# Side-chain swaps in a nanobody against a DUF3168 domain-containing protein

The target is a DUF3168 domain-containing protein from the Brucella/Ochrobactrum group.

Target sequence: MASLSNSLQVAVYNRLLAFTPLTDIVGSGVYDMSTLEAAYPYVTLGDEYNFQDDVTCKKSYRVYFQVDGWSDHRGYKEVKEIAQAVNDALHEYPLDVAGYRLISLSRIKTEYIRQPDGILSHSVSDFLAYIEAL

Starting nanobody, numbered sequentially along the chain: QVQLVESGGGLVQAGGSLRLSCAASGSVSRILDAGWYRQAPGKQREVVATSTAGGITDYADSVKGRFTISRDNDKNTVDLQMNNLKPEDTADYYCRADILGYSRSVGEYWGQGTQVTVSS

This is the structural model for those sequences.
């Protein structure tokens, strides 16, 4: 039985790489946090926080996870386009999370972080998934 | 670094009202999912009301129509308005919240509880 974290990460990864509006911008550039060499623009799968609901009789989970966009394009048009594509790919999308049932998936917020020189841009999108074990 | 503090508990006669407040302090960027729970002596803790990050509320059947959960993002509070209180509502009430910190980490926190006693 695959872990919830691993199954969810695989589902998100596969969805992002299947979403043409995103891959038109970043190509195959979807990575986990451990990659050391990435050409801009790209997306990384960031931190994840998993809480089991210990008050219900169901094996259910609240999973918060982060998807980051990175761009070295002047201005922040490209990183905003990346974030929009990520949000369109994931918000309310019925991910196939192996071994689990996805109840809902929604975007909580997106923030844009700009380096002082205006060259490197960074988007951070936070998502919440409600998930039940099968 | 994050602390949840409940207030507003006390002794009240049946049919009365109380408003419980849960204040989040410390490194709080945003309150995400939150809820109120209660535990009567000798019983398991049970959910009373929940409020999702998206604003959806849900209630235990025993309190529907009498209790209302609300949040104030400016004050970082999650409140529970309790009307038409009954002796069976007597319990320790606990606030729980998932908190997004300024470091962008998410943690689950519980308050220390506030006692509600409803006399007949």
């Amino acid at each position: 039985m695959a872990s919830l974290s691993n199954s969810l990460q695989v589902a998100v990864y596969n969805r992002l790489l299947a979403f043409t509006p995103l891959t038109d911008i970043v190509g195959s550039g979807v990575y986990d946090m451990s990659t050391l060499e990435a050409a801009y623009p790209y997306v990384t799968l960031g931190d994840e926080y998993n809480f089991q609901d210990d008050v219900t009789c169901k094996k259910s989970y609240r999973v918060y996870f982060q998807v980051d966009g990175w761009s070295d394009h002047r201005g922040y048009k490209e990183v905003k386009e990346i974030a929009q594509a990520v949000n369109d790919a994931l918000h309310e999308y019925p991910l196939d999370v192996a071994g689990y049932r996805l109840i809902s998936l929604s975007r909580i917020k997106t923030e844009y972080i700009r380096q002082p020189d205006g060259i490197l841009s960074h988007s951070v999108s936070d998502f919440l998934a409600y998930i039940e074990a099968l | 670094q994050v602390q949840l503090v409940e207030s507003g508990g006390g002794l009240v006669q049946a049919g009365g009202s109380l408003r419980l407040s849960c204040a989040a302090s410390g490194s709080v960027s945003r309150i995400l999912d939150a809820g109120w729970y209660r535990q009567a002596p000798g019983k398991q803790r049970e959910v009373v009301a929940t409020s999702t990050a998206g604003g959806i509320t849900d209630y235990a059947d025993s309190v529907k129509g009498r209790f209302t959960i609300s949040r104030d993002n400016d004050k970082n509070t999650v409140d529970l308005q309790m009307n038409n209180l009954k002796p069976e509502d007597t319990a320790d009430y606990y606030c729980r919240a998932d908190i997004l910190g300024y470091s962008r980490s998410v943690g689950e926190y519980w308050g220390q509880g506030t006692q509600v006693t409803v006399s007949s």

Every structure and outcome described here is computed, not measured.

## Round 1: G54W + R96H

G54W + R96H comes out far ahead of the starting design in the prediction. In CDR2, G54 has no steady contact, whereas W54 lies across target S106, R107, I108 and L128 and hydrogen-bonds to the R107 backbone. In CDR3, H96 replaces an arginine close to the like-charged target R62 and only grazes that residue. Added burial and reduced repulsion may both help. Binder R30 loses its hydrogen bond to the target I108 backbone and now sits near target K109. This variant becomes the reference.

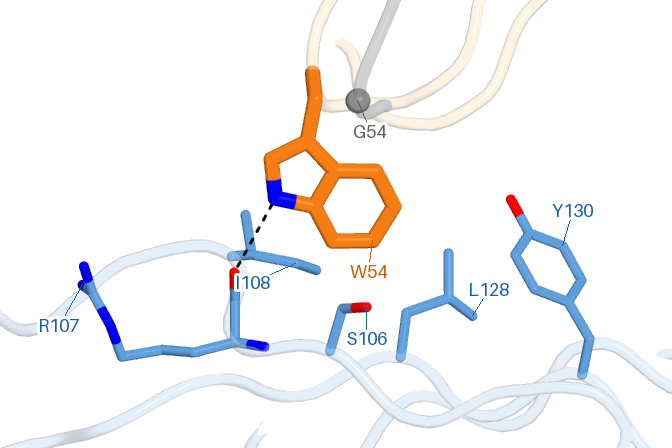
G54W beside target S106, R107, I108 and L128, with the old side chain gray, the new one orange and target residues blue. The close-ups each come from a single predicted structure, whose polar contacts are dashed; the discussion ignores those that don't recur across predictions.

## Round 2: R30Y + S105G

With R30Y + S105G, the design falls far behind the reference. R30 in CDR1 rests against target K109 despite their shared charge, and S105 in CDR3 meets target Y49. The variant cannot be placed with confidence, so its contacts offer no explanation. Tyrosine may fit poorly, or glycine may loosen the loop.

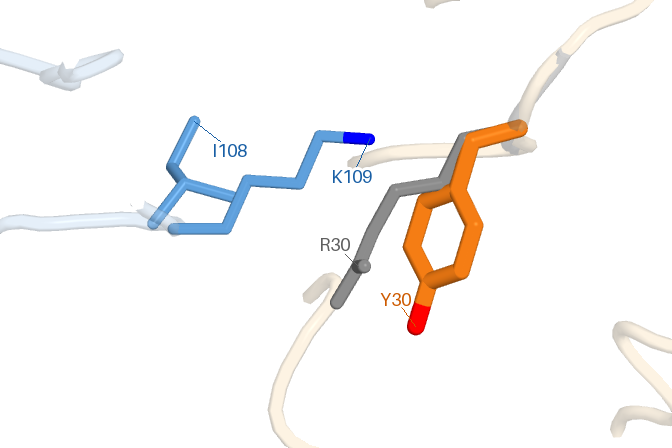
R30Y near target I108 and K109, overlaid on the reference pose.

## Round 3: D98N + R104Q

D98N + R104Q finishes far behind. In the reference CDR3, D98 forms a salt bridge with target R62 and a hydrogen bond to target Y64, while R104 pairs with target E111 and D126. Neutral amides cannot form salt bridges, which may be why no reliable pose emerges.

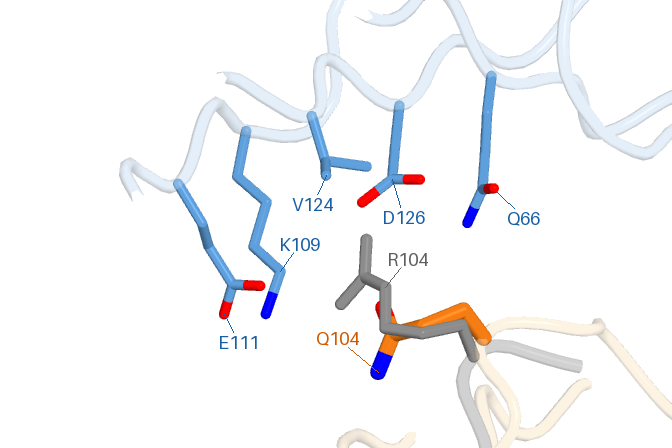
R104Q among target Q66, E111 and D126, overlaid on the reference pose.

## Round 4: W54G + V106A

The prediction puts W54G + V106A far behind. The first swap removes the ring covering target I108 and L128, and the second trims a CDR3 valine nestled among target Y49, F51 and Y64. The pose becomes uncertain, plausibly because both patches lose nonpolar contact.

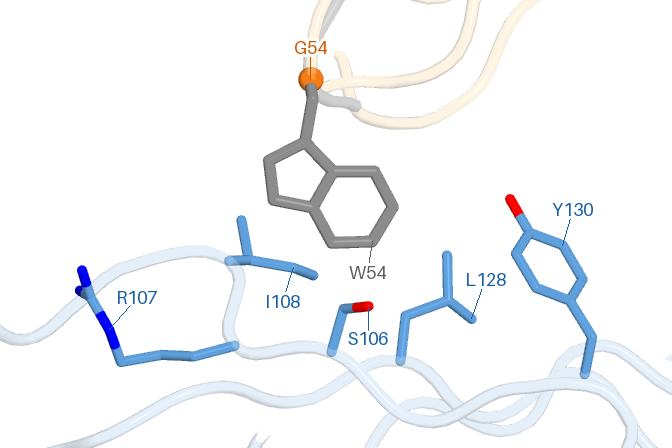
W54G by target S106, R107, I108 and L128, overlaid on the reference pose.

## Round 5: R30S + S105A

R30S + S105A comes out ahead. S30 only brushes target K109, removing the pairing of positive charges, and A105 keeps serine's contact with target Y49. Less repulsion and a less polar neighbour for that ring could each contribute. Charge relief alone is evidently insufficient, since round 2 also removes R30. Both swaps carry into the new reference.

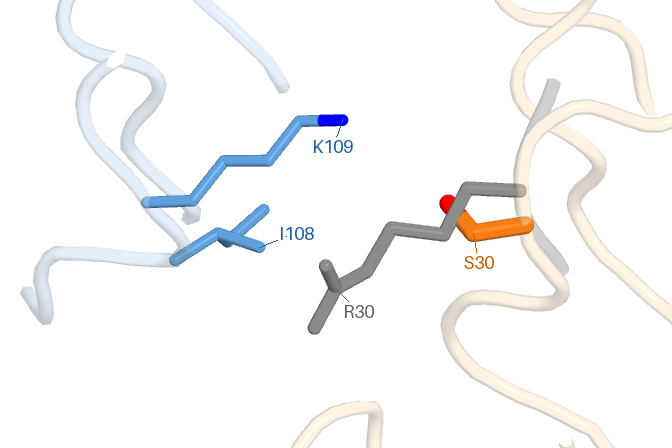
R30S next to target I108 and K109.

## Round 6: L100R + G107A

The prediction places L100R + G107A ahead of the reference. In CDR3, L100 scarcely reaches target K109, but R100 forms a salt bridge with target D126, and binder R104 no longer sits close to target K109. A107, like the glycine before it, only skims target F51. The new charge pair is the visible gain, although alanine may also steady the loop. This design takes over as the reference.

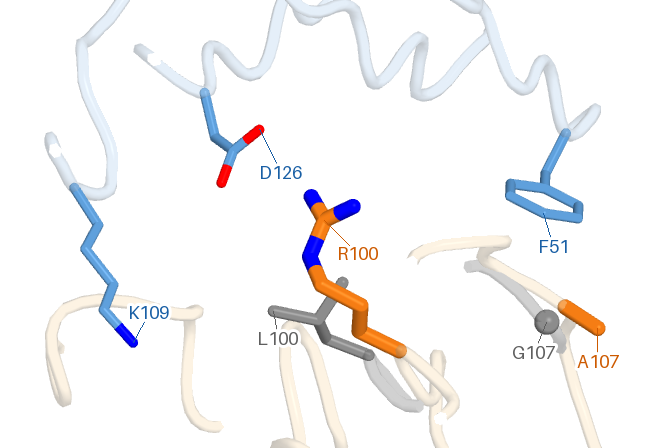
L100R + G107A with target F51, K109 and D126.

## Round 7: A107H + E108D

A107H + E108D comes out about level. H107 remains at the fringe of target F51. The shorter D108 still touches that ring, but loses glutamate's salt bridge with target R62 and lies near the like-charged target D54. Binder W110 gains contact with target V55. Either these changes offset one another or the bridge matters little. The reference stays.

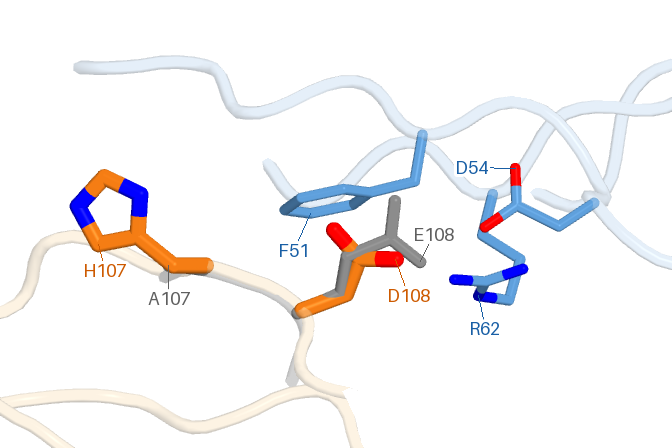
A107H + E108D beside target F51, D54 and R62.

## Round 8: R100Y + V106L

R100Y + V106L lands far behind. Y100 gives up the salt bridge and hardly meets target D126. L106 still touches target Y49, F51 and Y64, but binder A105 loses target Y49, and binder L32 and A53 lose target I108. The missing charge may be costly, and the larger leucine may displace its neighbours.

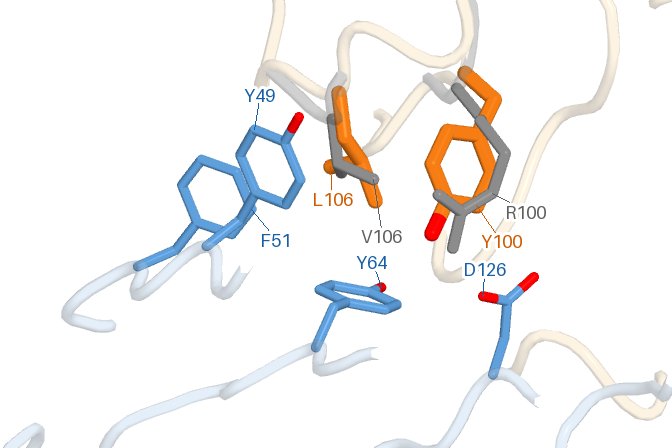
R100Y + V106L with target Y49, F51, Y64 and D126.

## Round 9: A53K + D98T

For A53K + D98T, the prediction drops far behind. A53 in CDR2 sits against target I108, a nonpolar spot probably ill suited to a long, charged lysine. Threonine cannot reproduce the salt bridge between D98 and target R62. No dependable pose results, and either swap could be responsible.

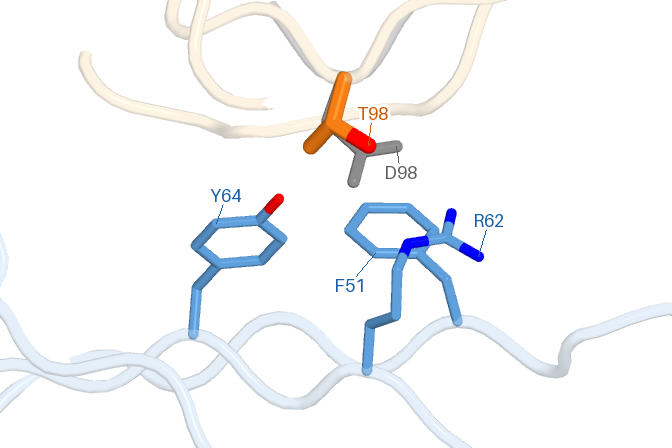
D98T near target F51, R62 and Y64, overlaid on the reference pose.

## Round 10: L32I + V106L

L32I + V106L also trails far behind, though both swaps look conservative. In the reference, L32 in CDR1 spans target Y64 and I108, and V106 meets the same tyrosine. The variant's placement is uncertain. Moving a branch point or adding a carbon may be enough to spoil a close fit.

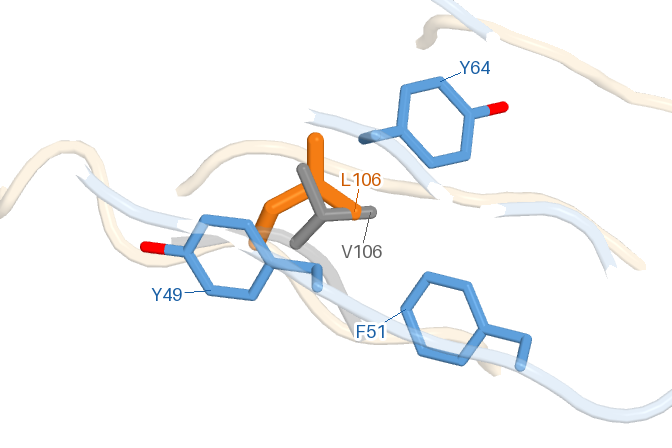
V106L at target Y49, F51 and Y64.

## Round 11: R100W + V106S

The design with R100W + V106S ends far behind. Tryptophan cannot replace arginine's charge pairing with target D126, and serine puts a small polar group where valine meets target Y49, F51 and Y64. These mismatches are inferred from the reference, because the variant has no trustworthy pose.

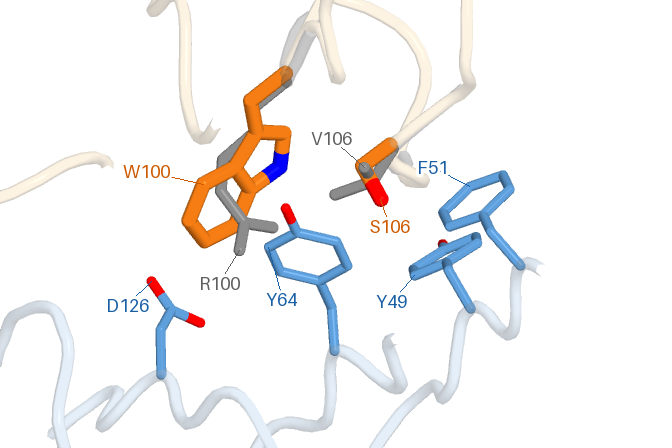
R100W + V106S near target Y49, F51, Y64 and D126, overlaid on the reference pose.

## Round 12: R100Y + E108L

R100Y + E108L comes out far behind in the prediction. This time Y100 lies against target K109 and hydrogen-bonds to target D126, but neither it nor binder R104 forms a salt bridge with that aspartate. L108 keeps contact with target F51 and loses the bridge to target R62. Round 7 tolerates losing that bridge, so the changes around target D126, or the removal of charge at binder position 108, seem likelier causes.

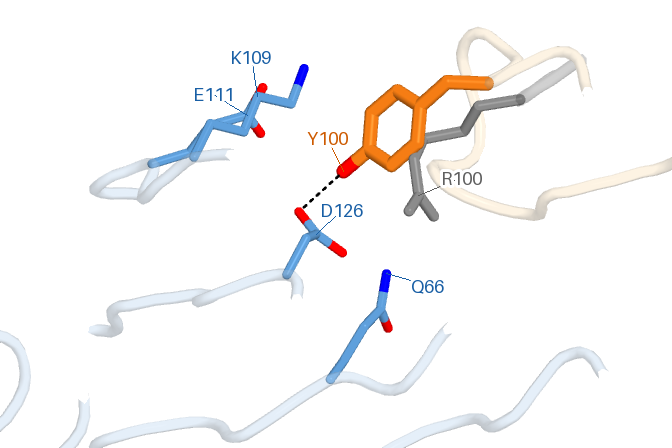
R100Y among target Q66, K109, E111 and D126.

## Round 13: D98R + A107T

D98R + A107T falls far behind, and the nanobody adopts a different pose. R98 abandons target R62 and Y64 for target S34, while T107 moves from the edge of target F51 to graze target Q115 and P116. In the old pose, the reversed charge would face target R62, a repulsion that could explain the move.

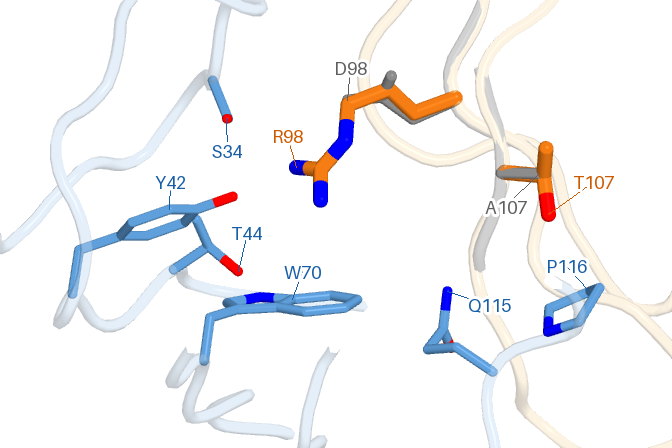
D98R + A107T near target S34, Q115 and P116, with the old binder overlaid on the new pose.

## Round 14: H96R + R100N

H96R + R100N leaves the design far behind. The restored R96 presses against the like-charged target R62, and N100 loses the bridge to target D126, only brushing target K109. Binder D33 gains a salt bridge with target R62, but this apparently fails to compensate.

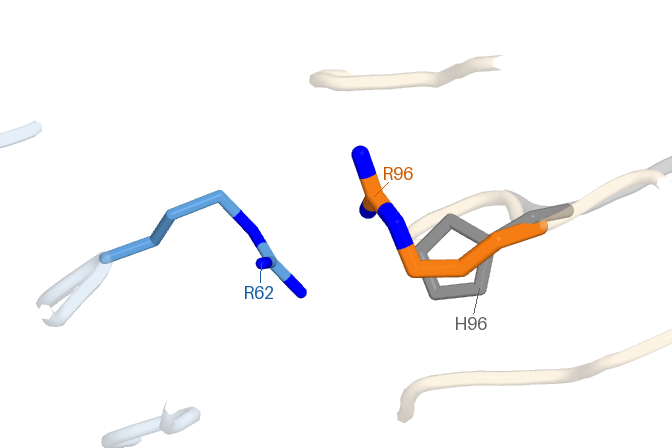
H96R beside target R62.

## Round 15: L32F + W54Q

The prediction sets L32F + W54Q far behind. F32 retains leucine's contacts with target Y64 and I108. Q54 hydrogen-bonds to target S106 but surrenders tryptophan's broad coverage and its bond to the target R107 backbone. That loss is the clearer explanation, though phenylalanine's bulk may contribute.

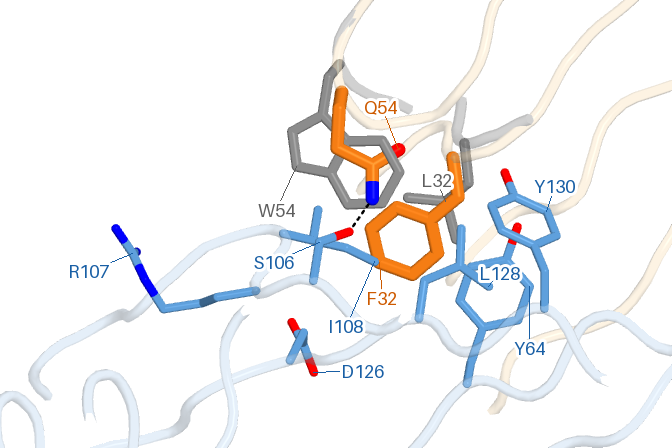
L32F + W54Q with target Y64, S106, R107, I108 and L128.

## What the predictions favor

The best design comes from round 6 and carries R30S + G54W + R96H + L100R + S105A + G107A. It comes out far ahead of the start, with a confidently predicted interface.

Final sequence: QVQLVESGGGLVQAGGSLRLSCAASGSVSSILDAGWYRQAPGKQREVVATSTAWGITDYADSVKGRFTISRDNDKNTVDLQMNNLKPEDTADYYCHADIRGYSRAVAEYWGQGTQVTVSS

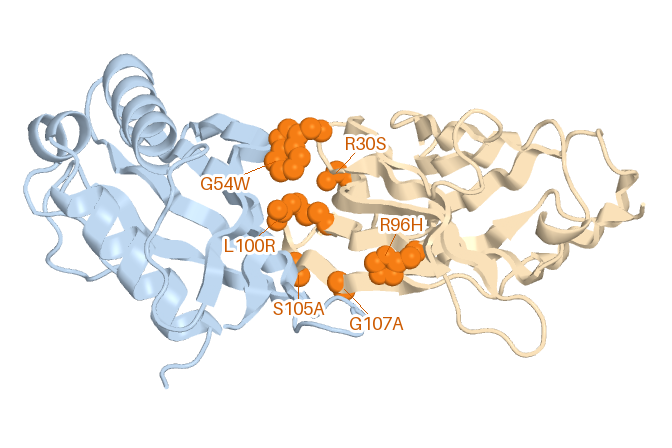
The final complex, with the target pale blue, the binder pale orange and side chains that differ from the start as orange spheres.

Because every swap is tested in a pair, preferences at single positions remain inferences. The predictions favor closely fitted nonpolar groups on the target's strands: a broad aromatic at binder position 54 over target I108 and L128, leucine at 32 and alanine at 53 against target I108, and valine at 106 among target Y49, F51 and Y64.

Around these, they favor complementary charges. Binder D98 pairs with target R62, as does the seemingly less critical E108. Binder R100 and R104 meet target D126, with R104 also reaching target E111. Binder D33 adds hydrogen bonds to target Y64 and Y130. Serine at binder position 30 and alanine at 105 appear suitable, while 107 makes little contact.

The changes to avoid, on these predictions, are placing positive charge against target R62, removing the charges at binder positions 98, 100 and 104, stripping the ring from 54, and reshaping the side chains at 32 and 106.